Engineer: What is the target?

Analyst: It is a DUF4265 domain-containing protein from Flavobacterium, possibly just one domain of it. The site spans strands, neighboring helices and loops, mixing hydrophobic and charged side chains.

Engineer: The target sequence is: MIATDDIFYAEYDETEERFMHRKTIQNSGNSIVQVAILEKGFDKEIIREKLKAINCLSEGLNETFFAVEIAKDVDYSLVRSLLNEYESQDIIEFAEPCLSEKHRADLLKN

The starting design, a 67-residue helical minibinder, is: SRELEEEFQRLADQALDIILSRRSGDSEKFLKYARELIHIIRGLDEHPEKIKESIKEAKELVEKVSQ

A model of the two together, with the target as the first chain:
Amino acid sequence: MIATDDIFYAEYDETEERFMHRKTIQNSGNSIVQVAILEKGFDKEIIREKLKAINCLSEGLNETFFAVEIAKDVDYSLVRSLLNEYESQDIIEFAEPCLSEKHRADLLKN
Amino acid sequence: SRELEEEFQRLADQALDIILSRRSGDSEKFLKYARELIHIIRGLDEHPEKIKESIKEAKELVEKVSQ
Repeated sequence: MIATDDIFYAEYDETEERFMHRKTIQNSGNSIVQVAILEKGFDKEIIREKLKAINCLSEGLNETFFAVEIAKDVDYSLVRSLLNEYESQDIIEFAEPCLSEKHRADLLKN
Repeated sequence: SRELEEEFQRLADQALDIILSRRSGDSEKFLKYARELIHIIRGLDEHPEKIKESIKEAKELVEKVSQ
């Protein structure tokens, strides 16, 4: 029983728990963005600190990639503009694997 | 379909979690995988009708990053 429970929890923690977490994030109005640093030597903390200043926490253990959670009360047009600016300079590429309805609506207000 | 969208999301999340947690010293290889994931996600956004192809690409990426 204990060994079975340990295997079950480990599986949920690695795969299913992360999937459920992202569904909860999207339903709560938060979003997730993924950022890759293309420019060699560029310090990703520059971008991460700007995002943190507007309540967007991020994670990643390496120099070239991080994921960021965009809080629902953040105007996503500001985040997209920041990321587009860096992408236009070939500093980053980014994807929006989990964009909430609220943050999609932020992009349409203009 | 919803089932295919959920399968894609699960695979993309799996690849994401592996790439985010990998402490490889090979920055070029790691950047390549991160870019592959980004391109798969953006490709599906641009061409939602290609979701079965995107699932296959995501499965292949998960295998590559797991080695």

What kind of evidence do we have?

Analyst: Every structure and outcome here is computed, and none is measured in an experiment.

Engineer: The first candidate changes the binder's S to A at position 21 and S to E at 27. What happens?

Analyst: S21, in helix 1, grazes target L61, and S27, in helix 2, grazes target E63 and T64. The pair is predicted to impair binding severely, leaving no reliable pose. A glutamate beside target E63 may be repelled.

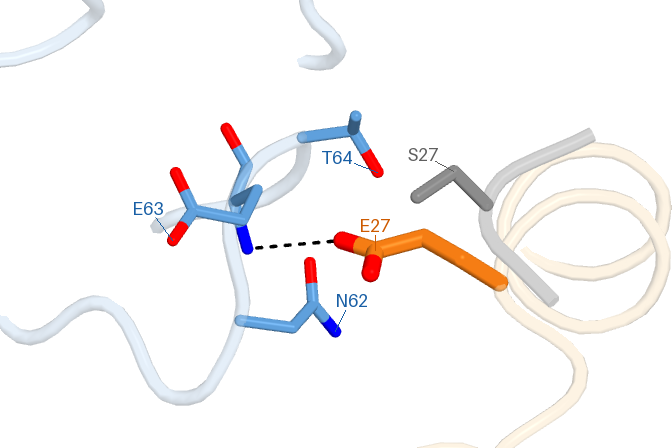
S to E at position 27 near target N62, E63 and T64, with the old side chain gray, the new one orange and target residues blue. These views use one predicted model apiece and draw its polar contacts as dashes; the text goes by what most predictions agree on, which may be fewer bonds.

Engineer: What about Q to M at 9 and I to S at 38?

Analyst: Q9 rests on target F19, and I38 on target A36, E93, F94 and A95. Predicted binding suffers greatly, and the binder cannot be placed with confidence. Serine probably leaves that largely hydrophobic patch uncovered.

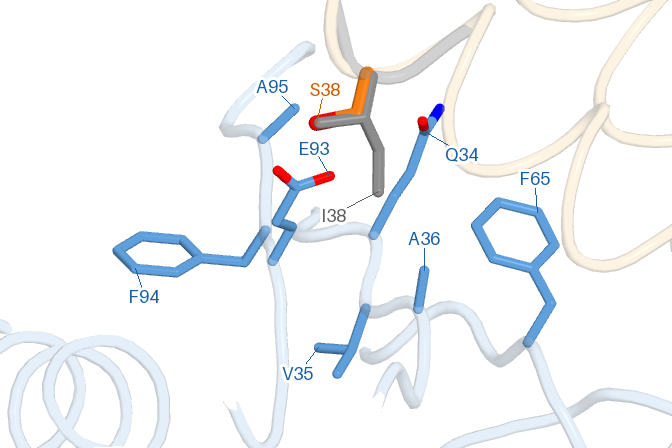
I to S at 38, overlaid on the earlier pose, near target A36, E93, F94 and A95.

Engineer: And Q to E at 9 with A to V at 34?

Analyst: Q9 touches target F19, while A34 sits against target F65. This too is predicted to impair binding heavily. Without a dependable pose, crowding by valine is only a guess.

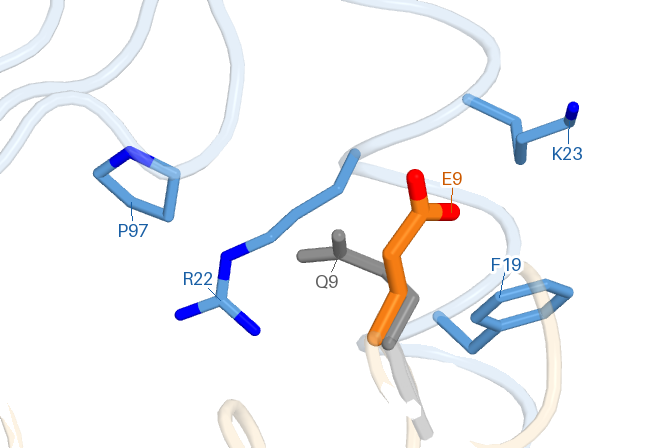
Q to E at 9, overlaid on the earlier pose, near target F19, R22 and K23.

Engineer: Suppose we take R to M at 22, L to W at 31 and R to F at 35.

Analyst: Binder R22 brushes target L61 and N62, L31 meets target T64, and R35 lies on target L38 and forms a salt bridge with target E93. The predicted loss is large, with no settled pose. Phenylalanine cannot keep that bridge, and the rings may fit poorly.

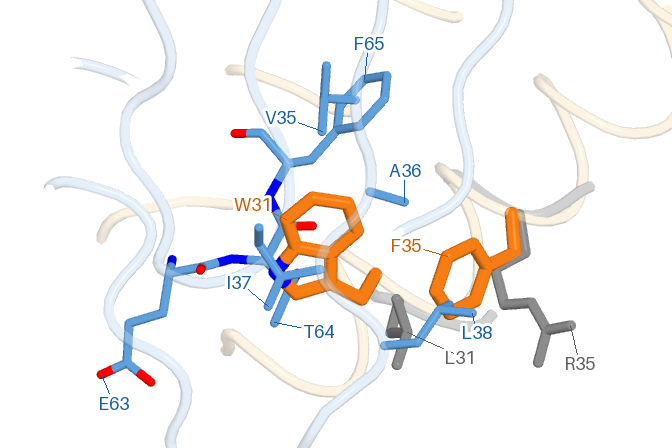
L to W at 31 and R to F at 35, overlaid on the earlier pose, near target L38, T64 and F65.

Engineer: How about Q to E at 9, D to N at 13 and I to V at 38?

Analyst: Q9 contacts target F19, D13 pairs with target R22, and I38 covers the patch around target F94. Together the replacements are predicted to impair binding sharply, and placement becomes uncertain. Losing a charge pair and shortening a hydrophobic side chain could both contribute.

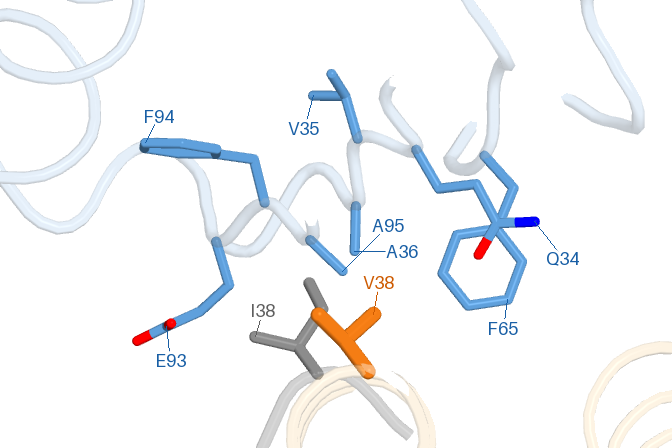
I to V at 38 near target A36, E93, F94 and A95.

Engineer: Take R to K at 2, R to I at 22 and L to N at 31.

Analyst: R2 has no lasting contact, binder R22 skims target L61 and N62, and L31 leans on target T64. Modelled binding falls steeply, and no trustworthy pose emerges. Asparagine may pack less well than leucine, but its effect is not isolated.

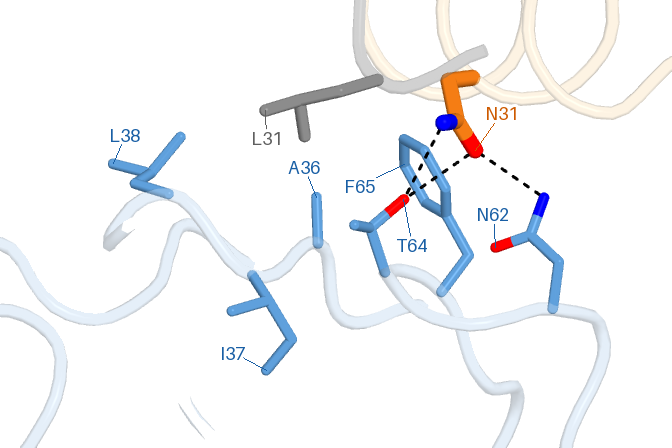
L to N at 31 near target L38, T64 and F65.

Engineer: What do Q to W at 9 and L to M at 31 do?

Analyst: The old residues touch target F19 and T64, respectively. The candidate is predicted to impair binding greatly and has no convincing pose, so contacts cannot explain it. The starting design remains the best design so far.

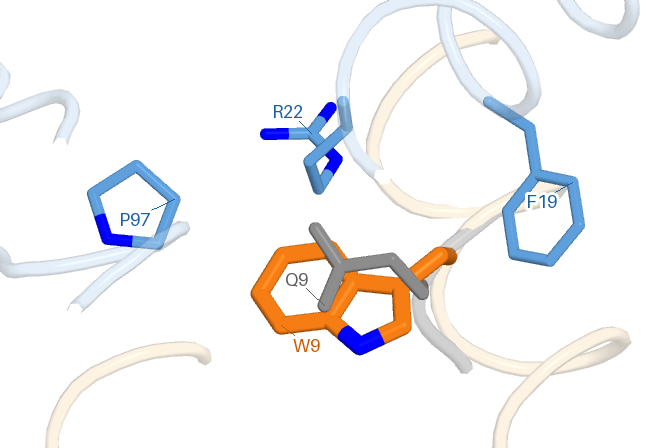
Q to W at 9 near target F19, R22 and P97.

Engineer: Consider I to M at 19 and S to Q at 27.

Analyst: I19 touches target F65 and makes a backbone hydrogen bond to target N62, while S27 just reaches target E63 and T64. These replacements are predicted to improve binding, and both carry forward. M19 has no steady contact, but Q27 hydrogen-bonds to target E63, and binder F30 now meets target F65. A neutral amide plausibly suits that acidic loop better than the earlier glutamate. Some contacts disappear, including binder D17's salt bridge with target R22.

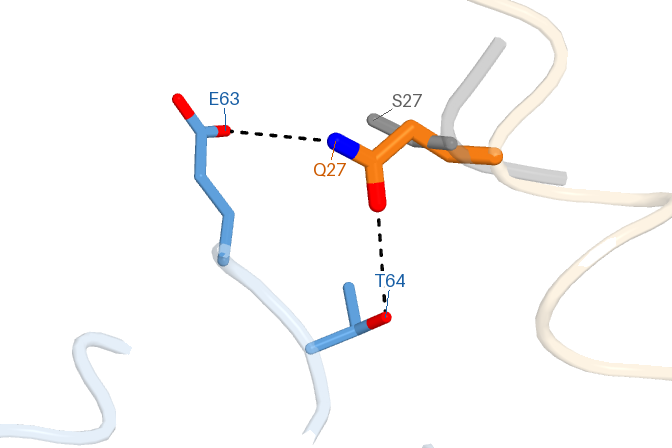
S to Q at 27 near target E63 and T64.

Engineer: From there, what about L to A at 16, L to F at 31 and L to T at 37?

Analyst: These leucines touch target F65, L38 and, lightly, Q34, respectively. Predicted binding drops drastically, with no credible pose. Stripping hydrophobic bulk from 16 and 37 may weaken both the interface and the binder's own core.

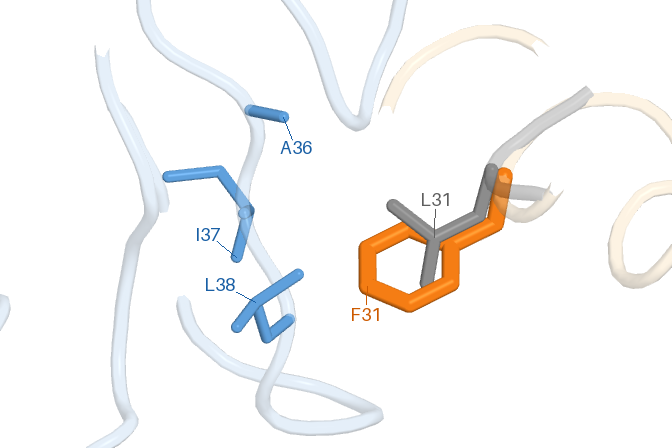
L to F at 31, overlaid on the earlier pose, near target A36, I37 and L38.

Engineer: And D to N at 17, E to D at 28 and H to R at 39?

Analyst: D17 and E28 have no steady partner at this point, while H39 hydrogen-bonds to target E93. The set is predicted to improve binding and becomes the best design so far. N17 hydrogen-bonds to target T15, R18 and the backbone of E14, probably helped by an amide's ability to both donate and accept. D28 pairs with target K40, while R39 loses contact. Binder S21 and R22 also engage target E11, so the credit cannot be divided.

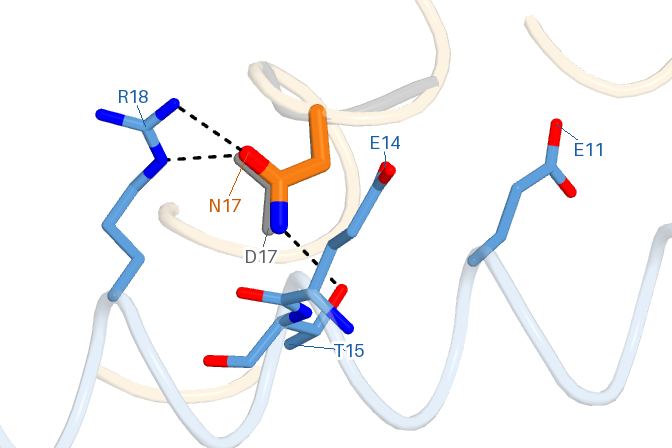
D to N at 17, with the old binder overlaid on the new pose, near target E14, T15 and R18.

Engineer: What comes of Q to R at 14, R to N at 23 and D to N at 45?

Analyst: Q14 rests on target T15, R23 in the binder's loop has no steady contact, and D45 sits near the like charge of target E96. Binding is predicted to improve, and all three are kept. R14 still touches target T15, N23 stays free, and N45 hydrogen-bonds to the backbone of target E96. Relieving repulsion is a likely contributor.

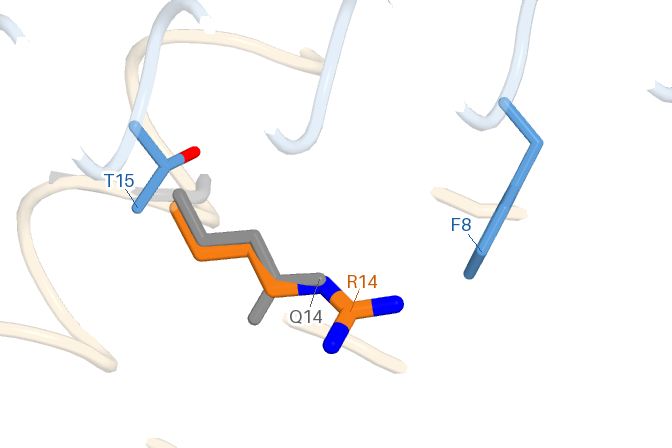
Q to R at 14 near target F8 and T15.

Engineer: How do Q to A at 9, R to Q at 14 and S to N at 24 compare?

Analyst: Q9 now touches target F19 and R22 and hydrogen-bonds to target K23. R14 meets target T15, and S24 hydrogen-bonds to target N62. Predicted binding is essentially unchanged, so none is kept. A9 retains the packing, Q14 grazes target T15, and N24 preserves the hydrogen bond. The bond to target K23 seems dispensable here.

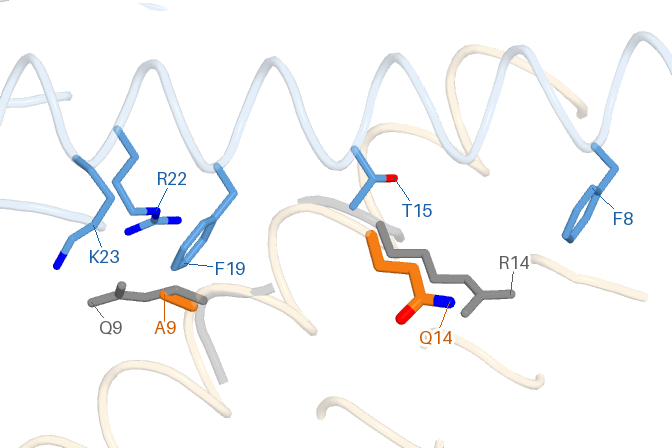
Q to A at 9 and R to Q at 14 near target T15, F19, R22 and K23.

Engineer: What about I to L at 18 and F to L at 30?

Analyst: I18 brushes target E11, and F30 lies against target N62 and F65. The pair is predicted to impair binding. L18 packs against target E11, but binder S21 loses its hold there, and L30 no longer reaches target F65. The aromatic ring may fill that space better.

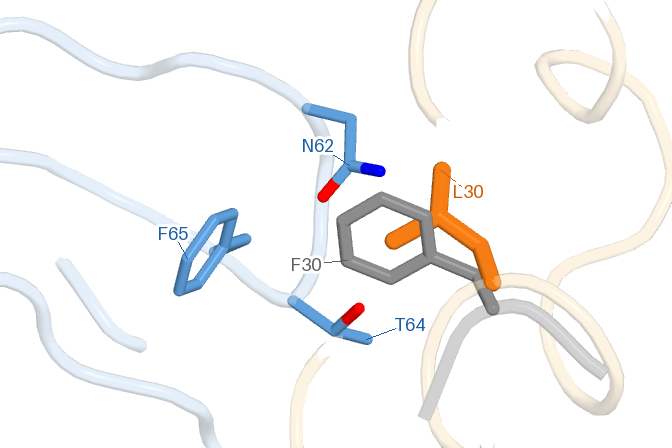
F to L at 30 near target N62, T64 and F65.

Engineer: Suppose R to Y at 10, R to T at 14 and Q to T at 27.

Analyst: R10 pairs with target E16 and lies on target F19, R14 touches target T15, and Q27 touches target T64. The prediction barely moves, and the best design so far stands. Y10 covers target T15 and F19 and hydrogen-bonds to target E16, perhaps making up for the salt bridge. Both threonines make only light contact.

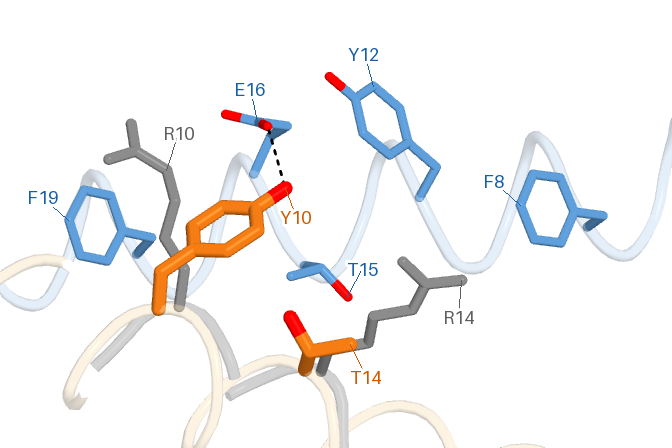
R to Y at 10 and R to T at 14 near target T15, E16 and F19.

Engineer: And R to A at 42 with N to D at 45?

Analyst: R42 pairs with target E87 and hydrogen-bonds to the backbone of target F94, while N45 bonds to the backbone of target E96. This is predicted to impair binding severely. A42 loses contact, and D45 brings negative charge back beside target E96. Its new salt bridge with target R104 apparently cannot compensate.

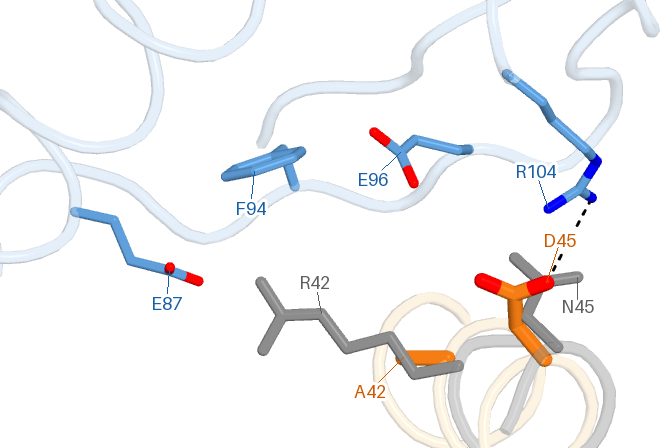
R to A at 42 and N to D at 45 near target E87, F94, E96 and R104.

Engineer: How about R to M at 10, L to E at 20 and F to D at 30?

Analyst: R10 engages target E16 and F19, L20 rests on target L61, and F30 on target N62 and F65. Predicted binding weakens. E20 gains a salt bridge with target R18, but M10 drops the one with target E16, and D30 leaves target F65. Aspartate is probably a poor substitute for that ring.

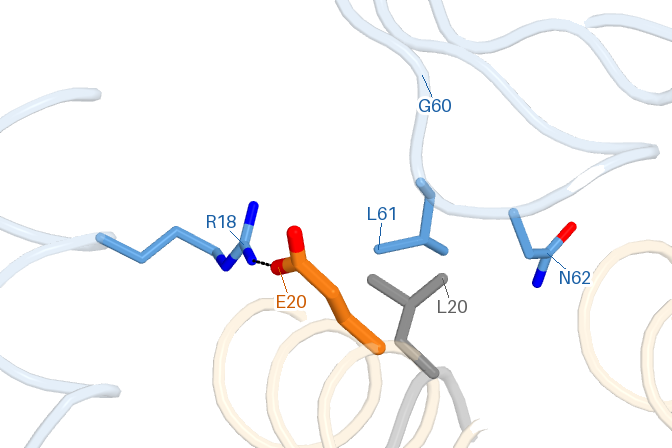
L to E at 20 near target R18, L61 and N62.

Engineer: Take L to Q at 20, R to N at 22 and D to Q at 28.

Analyst: L20 touches target L61, binder R22 pairs with target E11, and D28 with target K40. The predicted impairment is large. Q20 keeps its packing and hydrogen-bonds to target R18, but both salt bridges vanish, along with binder S21's bond to target E11. Those losses likely outweigh the gain.

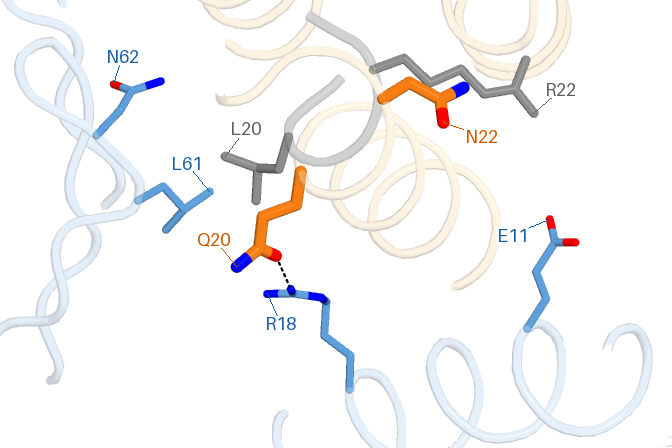
L to Q at 20 and R to N at 22 near target E11, R18 and L61.

Engineer: What about R to K at 35 and I to F at 38?

Analyst: R35 lies on target L38 and pairs with target E93, while I38 covers target E93, F94 and A95. Binding is predicted to stay about level, so neither is kept. K35 packs without the salt bridge. F38 spreads onto target Q34, V35, A36 and F65, while binder A34 loses target F65. Gains and losses may cancel.

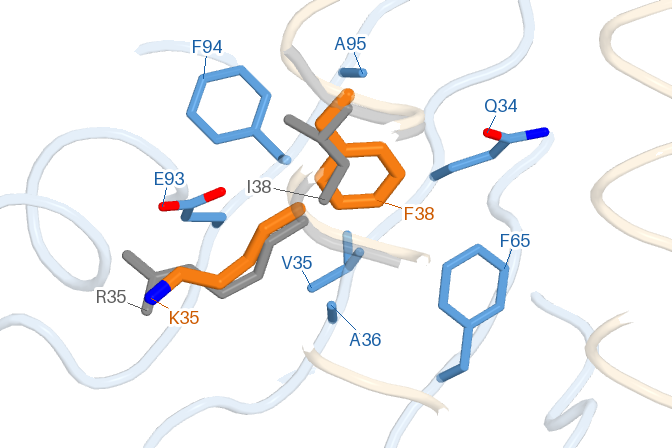
I to F at 38 and R to K at 35 near target A36, F65, E93 and F94.

Engineer: Which design is best overall?

Analyst: It is the one carrying R14, N17, M19, N23, Q27, D28, R39 and N45. It is predicted to improve binding greatly over the start, with a confidently modelled interface.

Its sequence is: SRELEEEFQRLADRALNIMLSRNSGDQDKFLKYARELIRIIRGLNEHPEKIKESIKEAKELVEKVSQ

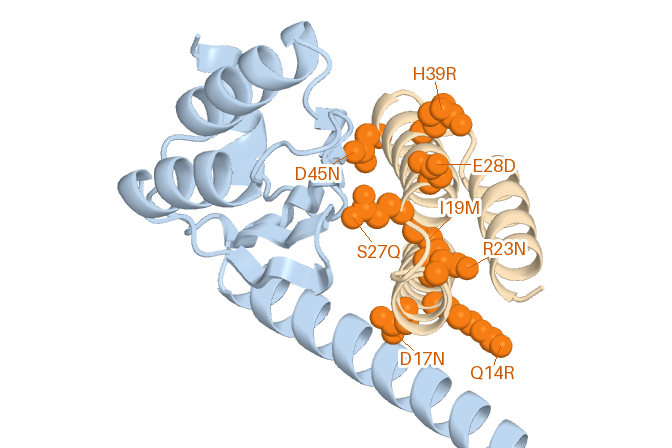
The final complex, with the target pale blue, the binder pale orange and side chains that differ from the start as orange spheres.

Engineer: What does this target want from a binder?

Analyst: Replacements came in groups, so single positions remain inferences. The predictions favor hydrophobic cover from binder L16, F30 and A34 on target F65, L20 on target L61, and isoleucine or phenylalanine at 38 over target F94 and A95. Around that, they favor binder R22, D28 and R42 opposite target E11, K40 and E87, with neutral amides at 17 and 45 to hydrogen-bond with the target's backbone. Positions 10, 14 and 24 appear more tolerant. The predictions argue against shrinking 16, 30 or 38, removing those salt bridges, or placing acids at 27 and 45, beside target E63 and E96.